Interviewer: The target is a DUF7508 domain-containing protein from Halobacteria, with this sequence: MPLQKPWRDLDRSAVASAPDRPGVYELGDGSGTVLAVDHGVLRDELKTALAYGDGDRVRWTEAHTLEQARELAADHRERLE

The starting design is a 77-residue minibinder: NRHIRWFTERERAERRMYRFRRLLADIKELRDAGSPESREAYRAELALTLRDMRRAVADFGEEAARLVIELLRDFAQ

Folding the sequences together gives this model.
Amino acid sequence: MPLQKPWRDLDRSAVASAPDRPGVYELGDGSGTVLAVDHGVLRDELKTALAYGDGDRVRWTEAHTLEQARELAADHRERLE
Amino acid sequence: NRHIRWFTERERAERRMYRFRRLLADIKELRDAGSPESREAYRAELALTLRDMRRAVADFGEEAARLVIELLRDFAQ
């Protein structure tokens, strides 16, 4: 199941809004199709995604720890398959 | 469903190194600009990038350390 968060444009503003905390994120195209799901320290991941140019949109949710984020992302991937 | 990307740990590390390469190129432009303002921005951006590189080494281990060292050697030239 996709994250229950509104999409926002993947740009410098989104990166500035991203917490320096663990979490799960999704990258999407301009139509709202999910292109990627992963985890990490959200600000780091969004900075990396912006530099790579892998998507037009982004949304995320925080986790308590990096390990929890990894587990939640793995569960999320399994449900999407 | 098969179209949704899942990054391996190796891919996450490689993507991080790509970001650092891009950042170091931008920082080099600040260094070359030569103004007091660009010198201050240079110091700030470099410090943040080095902090992020240290975190990447902690997150991804020895392979990341080798790649970061290579990037910094190239940057110093």
């Amino acid at each position: 199941m996709p994250l229950q968060k509104p999409w926002r444009d993947l740009d410098r503003s989104a990166v500035a809004s991203a917490p320096d905390r663990p979490g799960v994120y999704e990258l999407g195209d301009g139509s709202g199709t999910v292109l990627a799901v992963d985890h990490g320290v959200l600000r780091d991941e969004l900075k990396t995604a912006l530099a790579y140019g892998d998507g037009d949109r982004v949304r995320w949710t925080e986790a308590h720890t990096l390990e929890q984020a990894r587990e939640l992302a793995a569960d999320h991937r399994e449900r999407l398959e | 469903n098969r179209h949704i990307r899942w990054f391996t740990e190796r891919e996450r590390a490689e993507r991080r190194m790509y970001r650092f390469r891009r950042l170091l190129a931008d920082i080099k432009e600040l260094r070359d600009a030569g103004s007091p303002e660009s010198r201050e921005a240079y110091r700030a951006e470099l410090a943040l990038t080095l902090r992020d590189m240290r975190r990447a080494v902690a997150d991804f281990g020895e392979e990341a350390a080798r790649l970061v060292i290579e990037l910094l050697r190239d940057f110093a030239q």

What does the site look like?

Designer: The binder's opening loop pairs with a target strand at Leu35 and Val37. Its first two helices face a helical stretch of the target that runs from acidic Asp44 and Glu45, past Lys47 and Thr48, to Ala51 and Tyr52. Every structure and outcome here is computed, and no binding is measured. Each variant is compared with the parent, the best design so far.

Interviewer: What about R15D and R19M in helix 1, with R55I in helix 2?

Designer: Binder Arg15 touches target Tyr52 and forms a salt bridge with Asp54. Arg19 lies over the target's Lys47, Thr48 and Ala51, and Arg55 pairs with its Asp20 and Asp44. The variant comes out far behind in the prediction, with no reliable placement. Losing arginines that face acids is a likely cause.

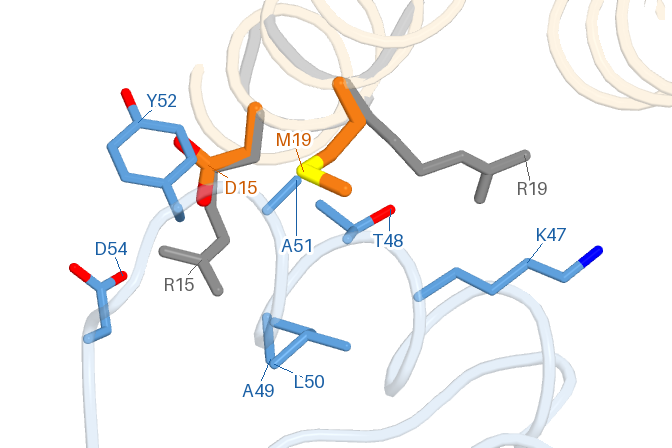
R19M and R15D overlaid on the parent's pose near target Lys47, Tyr52 and Asp54, with old side chains gray, new ones orange and target residues blue. These views use one predicted model apiece and draw its polar contacts as dashes; the text goes by what most predictions agree on, which may be fewer bonds.

Interviewer: And W6Q with R55H?

Designer: Trp6, in the binder's loop, rests against target Arg77, while Arg55 meets the target's two aspartates. This pair falls behind, and its position is uncertain. Glutamine lacks the broad ring, and histidine is short and mostly neutral, so either could be responsible.

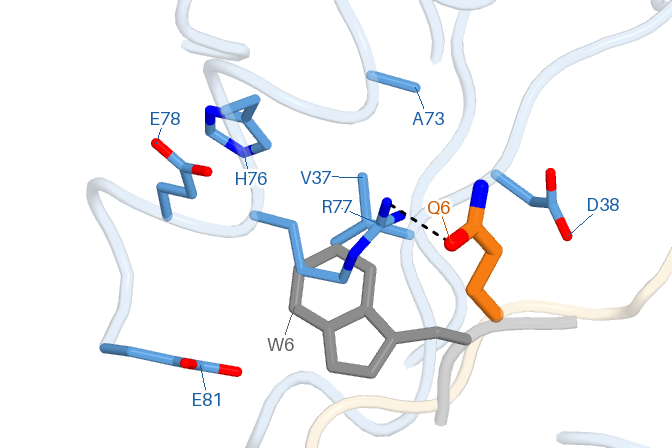
W6Q beside target His76 and Arg77.

Interviewer: How do E9D and R15L fare?

Designer: In helix 1, Glu9 only grazes target His39, and Arg15 reaches target Tyr52 and Asp54. The prediction puts the variant far behind, without a dependable complex. I suspect the lost salt bridge, though E9D may contribute.

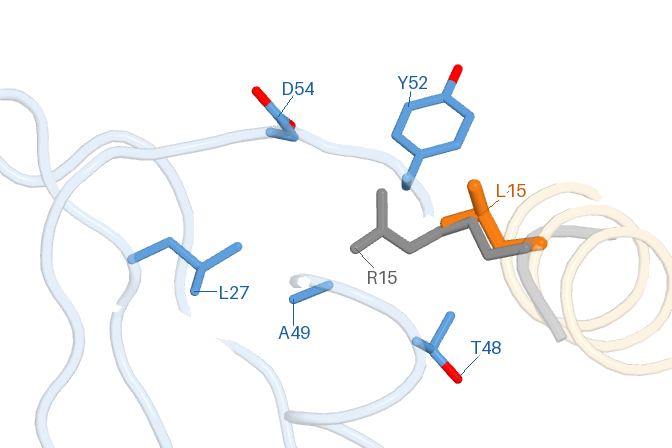
R15L near target Tyr52 and Asp54.

Interviewer: What does R15I do alone?

Designer: It replaces the same partner of target Tyr52 and Asp54, and it comes out behind. No clear pose emerges, but this single edit shows that Arg15 matters. Isoleucine presumably lacks the reach and charge to serve both the ring and the acid.

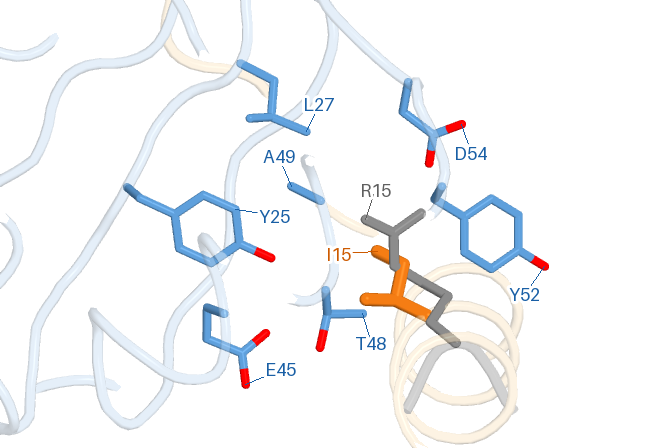
R15I superimposed on the parent's pose, with target Tyr52 and Asp54.

Interviewer: Suppose Y18E, D52E and R55P come together?

Designer: Tyr18 in helix 1 covers target Ala51 and Tyr52. In helix 2, Asp52 pairs with target Lys47 close to Asp44, and Arg55 holds its two salt bridges. The combination trails the parent and cannot be placed with confidence. Proline may disturb the helix, but the lost ring and altered charges are also suspects.

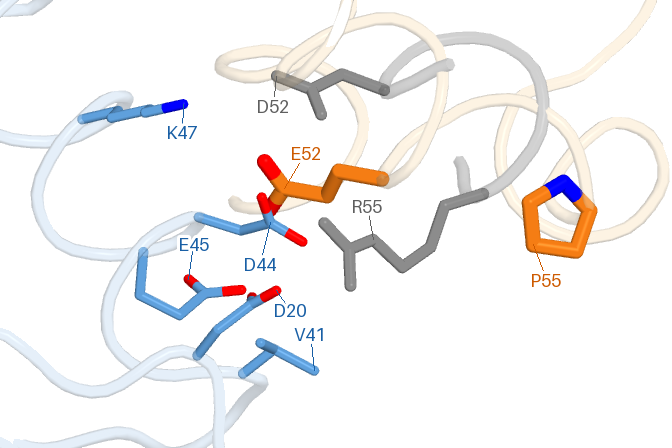
D52E and R55P laid onto the parent's pose near target Asp20, Asp44 and Lys47.

Interviewer: What happens with I4V and R19S?

Designer: Loop residue Ile4 sits against target Val34, Ala36 and Leu80. Arg19 hydrogen-bonds to target Thr48 and lies near the like-charged Lys47. This variant comes out far ahead in the prediction and becomes the parent. Val4 keeps those contacts and adds target Val37, Ser19 touches only Thr48, and binder Arg55 gains contact with target Val41. Relief of charge repulsion, a better fit on the strand, or both could explain it.

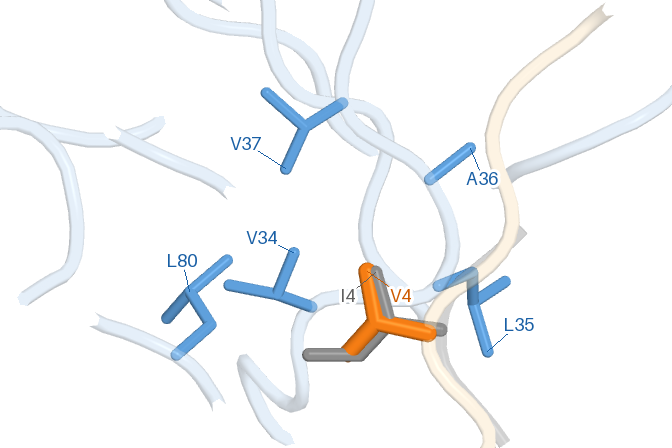
I4V among target Val34, Ala36, Val37 and Leu80.

Interviewer: On that parent, what about R12Y, R15F and R55K?

Designer: Binder Arg12, in helix 1, hydrogen-bonds to the backbone of target His39 and pairs with Glu45. The other two arginines pair with target aspartates. The result lands far behind, with no trustworthy pose. Aromatic rings cannot form salt bridges, and lysine may not span two acids as arginine does.

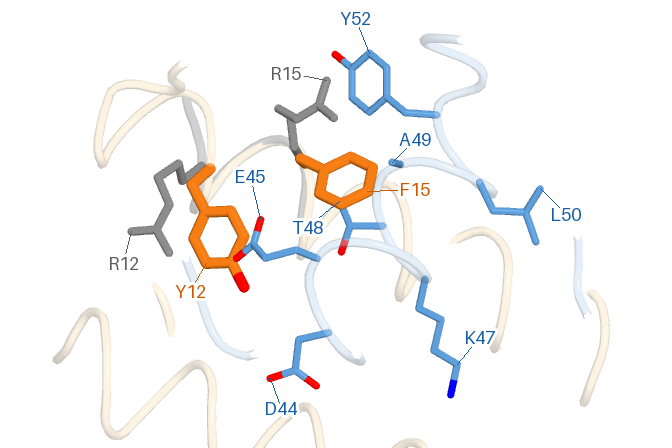
R15F and R12Y overlaid on the parent's pose near target Glu45, Thr48 and Tyr52.

Interviewer: And S19A with L23Y?

Designer: Both are in helix 1, where Ser19 touches target Thr48 and Leu23 just brushes target Lys47. The pair drops far behind in the prediction. Its placement is too uncertain for contacts to explain why.

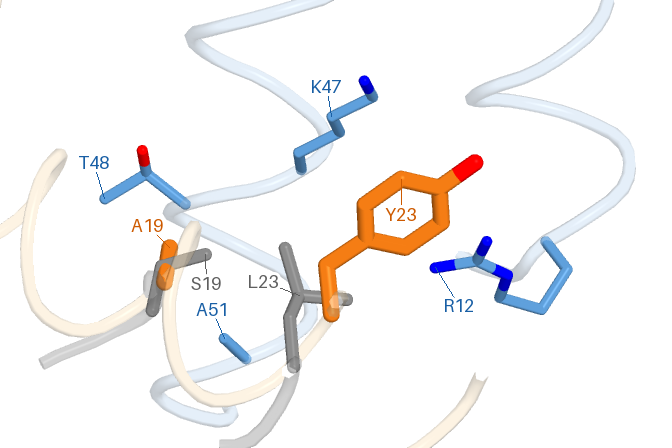
S19A and L23Y beside target Lys47, Thr48 and Ala51.

Interviewer: What about S19A with R22V and L48E?

Designer: Ser19 again starts on target Thr48. Arg22 in helix 1 hydrogen-bonds to the backbone of target Ala51, and Leu48 in helix 2 has no consistent target partner. This variant comes out ahead, and all three edits carry forward. Ala19 rests on Thr48, Val22 leans on Ala51, and binder Glu48 forms a salt bridge with target Lys47. That new pair is a plausible reason, though its effect is not isolated.

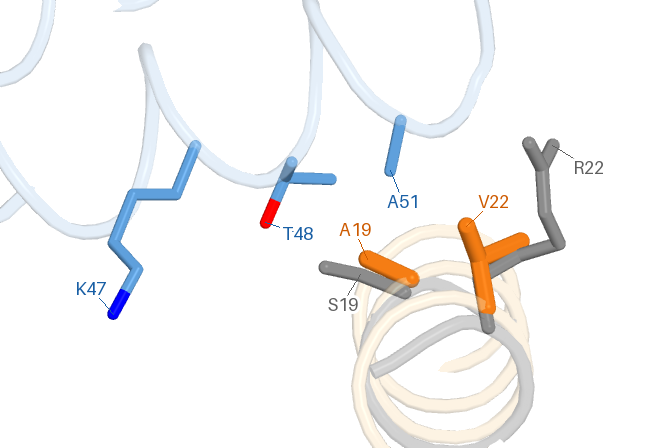
S19A and R22V facing target Thr48 and Ala51.

Interviewer: How does L23Y fare on this parent?

Designer: Leu23 still makes only glancing contact with target Lys47. The edit moves the design ahead and is kept. Tyr23 hydrogen-bonds to the backbone of Lys47 and lies against both that residue and target Ala51, so it probably fills space that leucine leaves open. The earlier variant with Ala19 and Tyr23 differs only in lacking R22V and L48E, which suggests that the combination needs one or both.

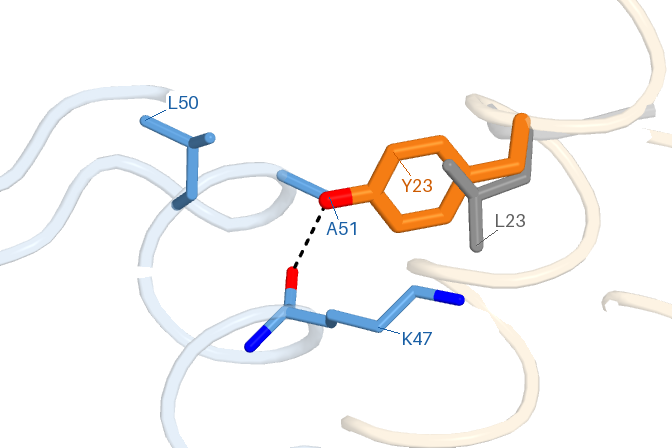
L23Y next to target Lys47, Leu50 and Ala51.

Interviewer: What do Y18I and A19T do?

Designer: Binder Tyr18 contacts target Tyr52, and Ala19 contacts target Thr48. Together the edits come out far behind. Ile18 still meets Tyr52, and Thr19 adds target Ala51, but binder Val22 and Tyr23 lose Ala51, and binder Arg16 no longer lies against target Asp44. Two adjacent beta-branched side chains may change how the helix sits.

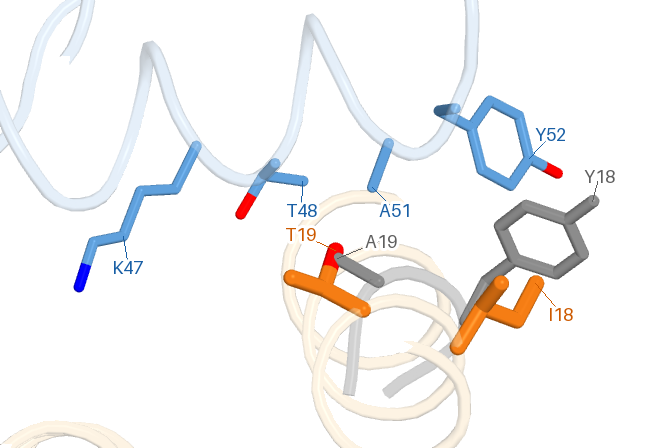
A19T and Y18I near target Thr48, Ala51 and Tyr52.

Interviewer: And R12N with V22I?

Designer: Binder Arg12 engages target His39 and Glu45, while Val22 touches target Ala51. The prediction leaves this variant far behind. Asn12 hardly reaches target Asp38, Ile22 has no stable contact, and binder Arg16 loses its salt bridge to target Asp44. Binder Phe7 and Arg15 gain contacts with target Leu27 and Thr48, respectively, which apparently cannot offset the missing charge pairs.

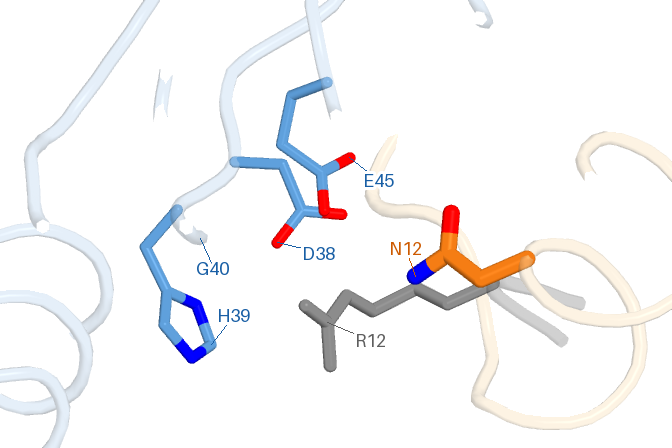
R12N beside target Asp38, His39 and Glu45.

Interviewer: How about F7N, R15Y and Y18V?

Designer: Loop residue Phe7 lies on target Ala36 and Asp38, with a backbone hydrogen bond to the latter. Arg15 and Tyr18 share target Tyr52, and Arg15 also pairs with Asp54. This set finishes far behind. Asn7 hydrogen-bonds to Asp38, and Tyr15 and Val18 still touch Tyr52. However, position 7 loses Ala36, the Asp54 bridge disappears, and so does one between binder Asp26 and the target's Arg12. Those losses probably add up.

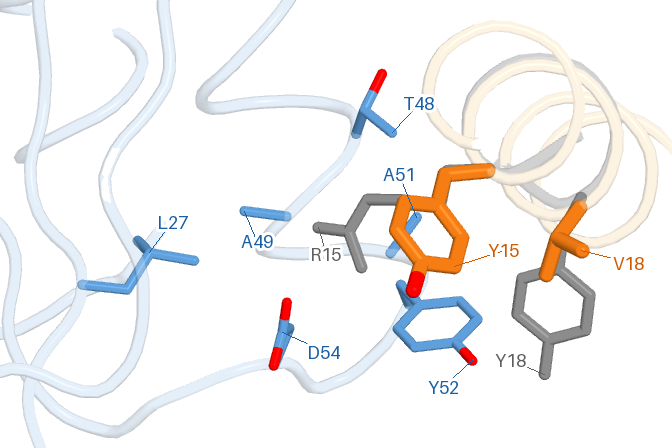
R15Y and Y18V around target Tyr52 and Asp54.

Interviewer: What comes of Y23E with R55H?

Designer: Binder Tyr23 contacts target Lys47 and Ala51, and Arg55 contacts target Asp20, Val41 and Asp44. The variant ranks far behind the parent. Glu23 finds no lasting partner despite the nearby lysine, and His55 only skims Asp44. Binder Val22 also loses Ala51, and binder Asp26 loses its salt bridge. Both helices seem to give up an anchor.

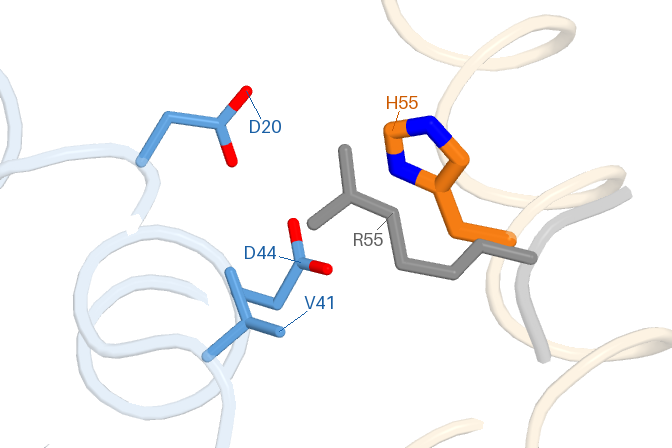
R55H near target Asp20, Val41 and Asp44.

Interviewer: And D52N by itself?

Designer: Binder Asp52 pairs with target Lys47 while sitting near the like-charged Asp44. The edit comes out far behind in the prediction. Asn52 touches Asp44 but gives up the lysine, and binder Arg16 loses its bridge to Asp44. New bridges appear, from binder Glu45 to target Lys47 and from binder Arg12 to target Asp38, so the contacts do not fully explain the drop. The aspartate may organize a charge network that is worth the local repulsion.

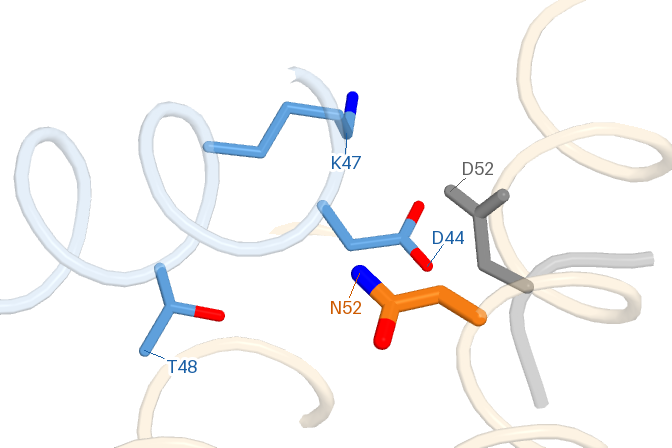
D52N beside target Asp44 and Lys47.

Interviewer: What about F7R with R15Y?

Designer: Phe7 covers target Ala36 and Asp38, and Arg15 meets target Tyr52 and Asp54. This pair falls far behind, with no convincing placement. Losing the loop's ring, the salt bridge or both is the likely cause.

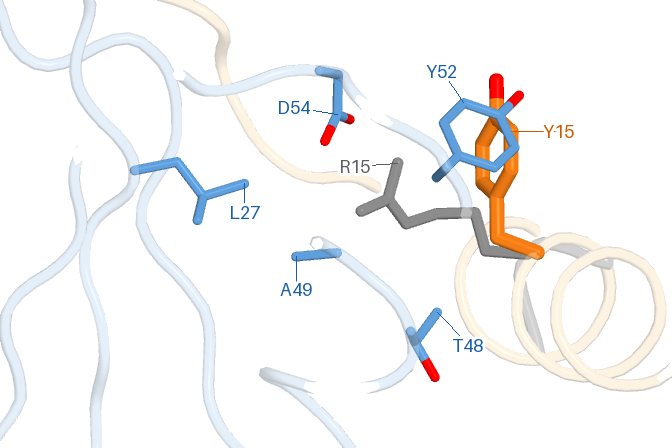
R15Y superimposed on the parent's pose near target Tyr52 and Asp54.

Interviewer: Which design is best overall?

Designer: The one carrying I4V, R19A, R22V, L23Y and L48E. It comes out far ahead of the start, with a confidently predicted interface. Its sequence is: NRHVRWFTERERAERRMYAFRVYLADIKELRDAGSPESREAYRAELAETLRDMRRAVADFGEEAARLVIELLRDFAQ

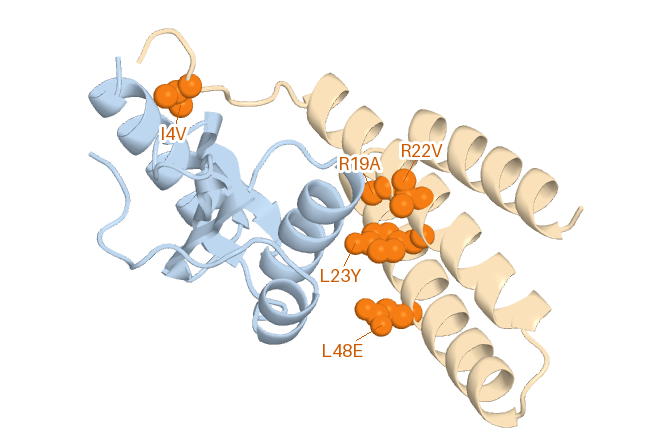
The final complex, with the target pale blue, the binder pale orange and side chains that differ from the start as orange spheres.

Interviewer: So what does this target want from a binder?

Designer: The predictions favor a loop paired with the target's strand, carrying hydrophobic Val4 and aromatic Trp6 and Phe7. They also favor arginines facing the target's acids: binder Arg12 to Glu45, Arg15 to Asp54, Arg16 to Asp44 and Glu45, and Arg55 to Asp20 and Asp44. Around target Lys47 the preferred charge reverses, with binder Glu48 and Asp52 as partners. Over target Thr48, Ala51 and Tyr52, the best design places small Ala19 and Val22, flanked by Tyr18 and Tyr23.

Single edits support binder Arg15, Asp52 and, alongside Val22 and Glu48, Tyr23. The other preferences rest on combined edits or modelled contacts. The predictions argue against replacing the arginines that face acids or neutralizing Asp52 and, more tentatively, against proline in helix 2, beta-branched residues at both 18 and 19, and a positive side chain at 19 beside the target's Lys47.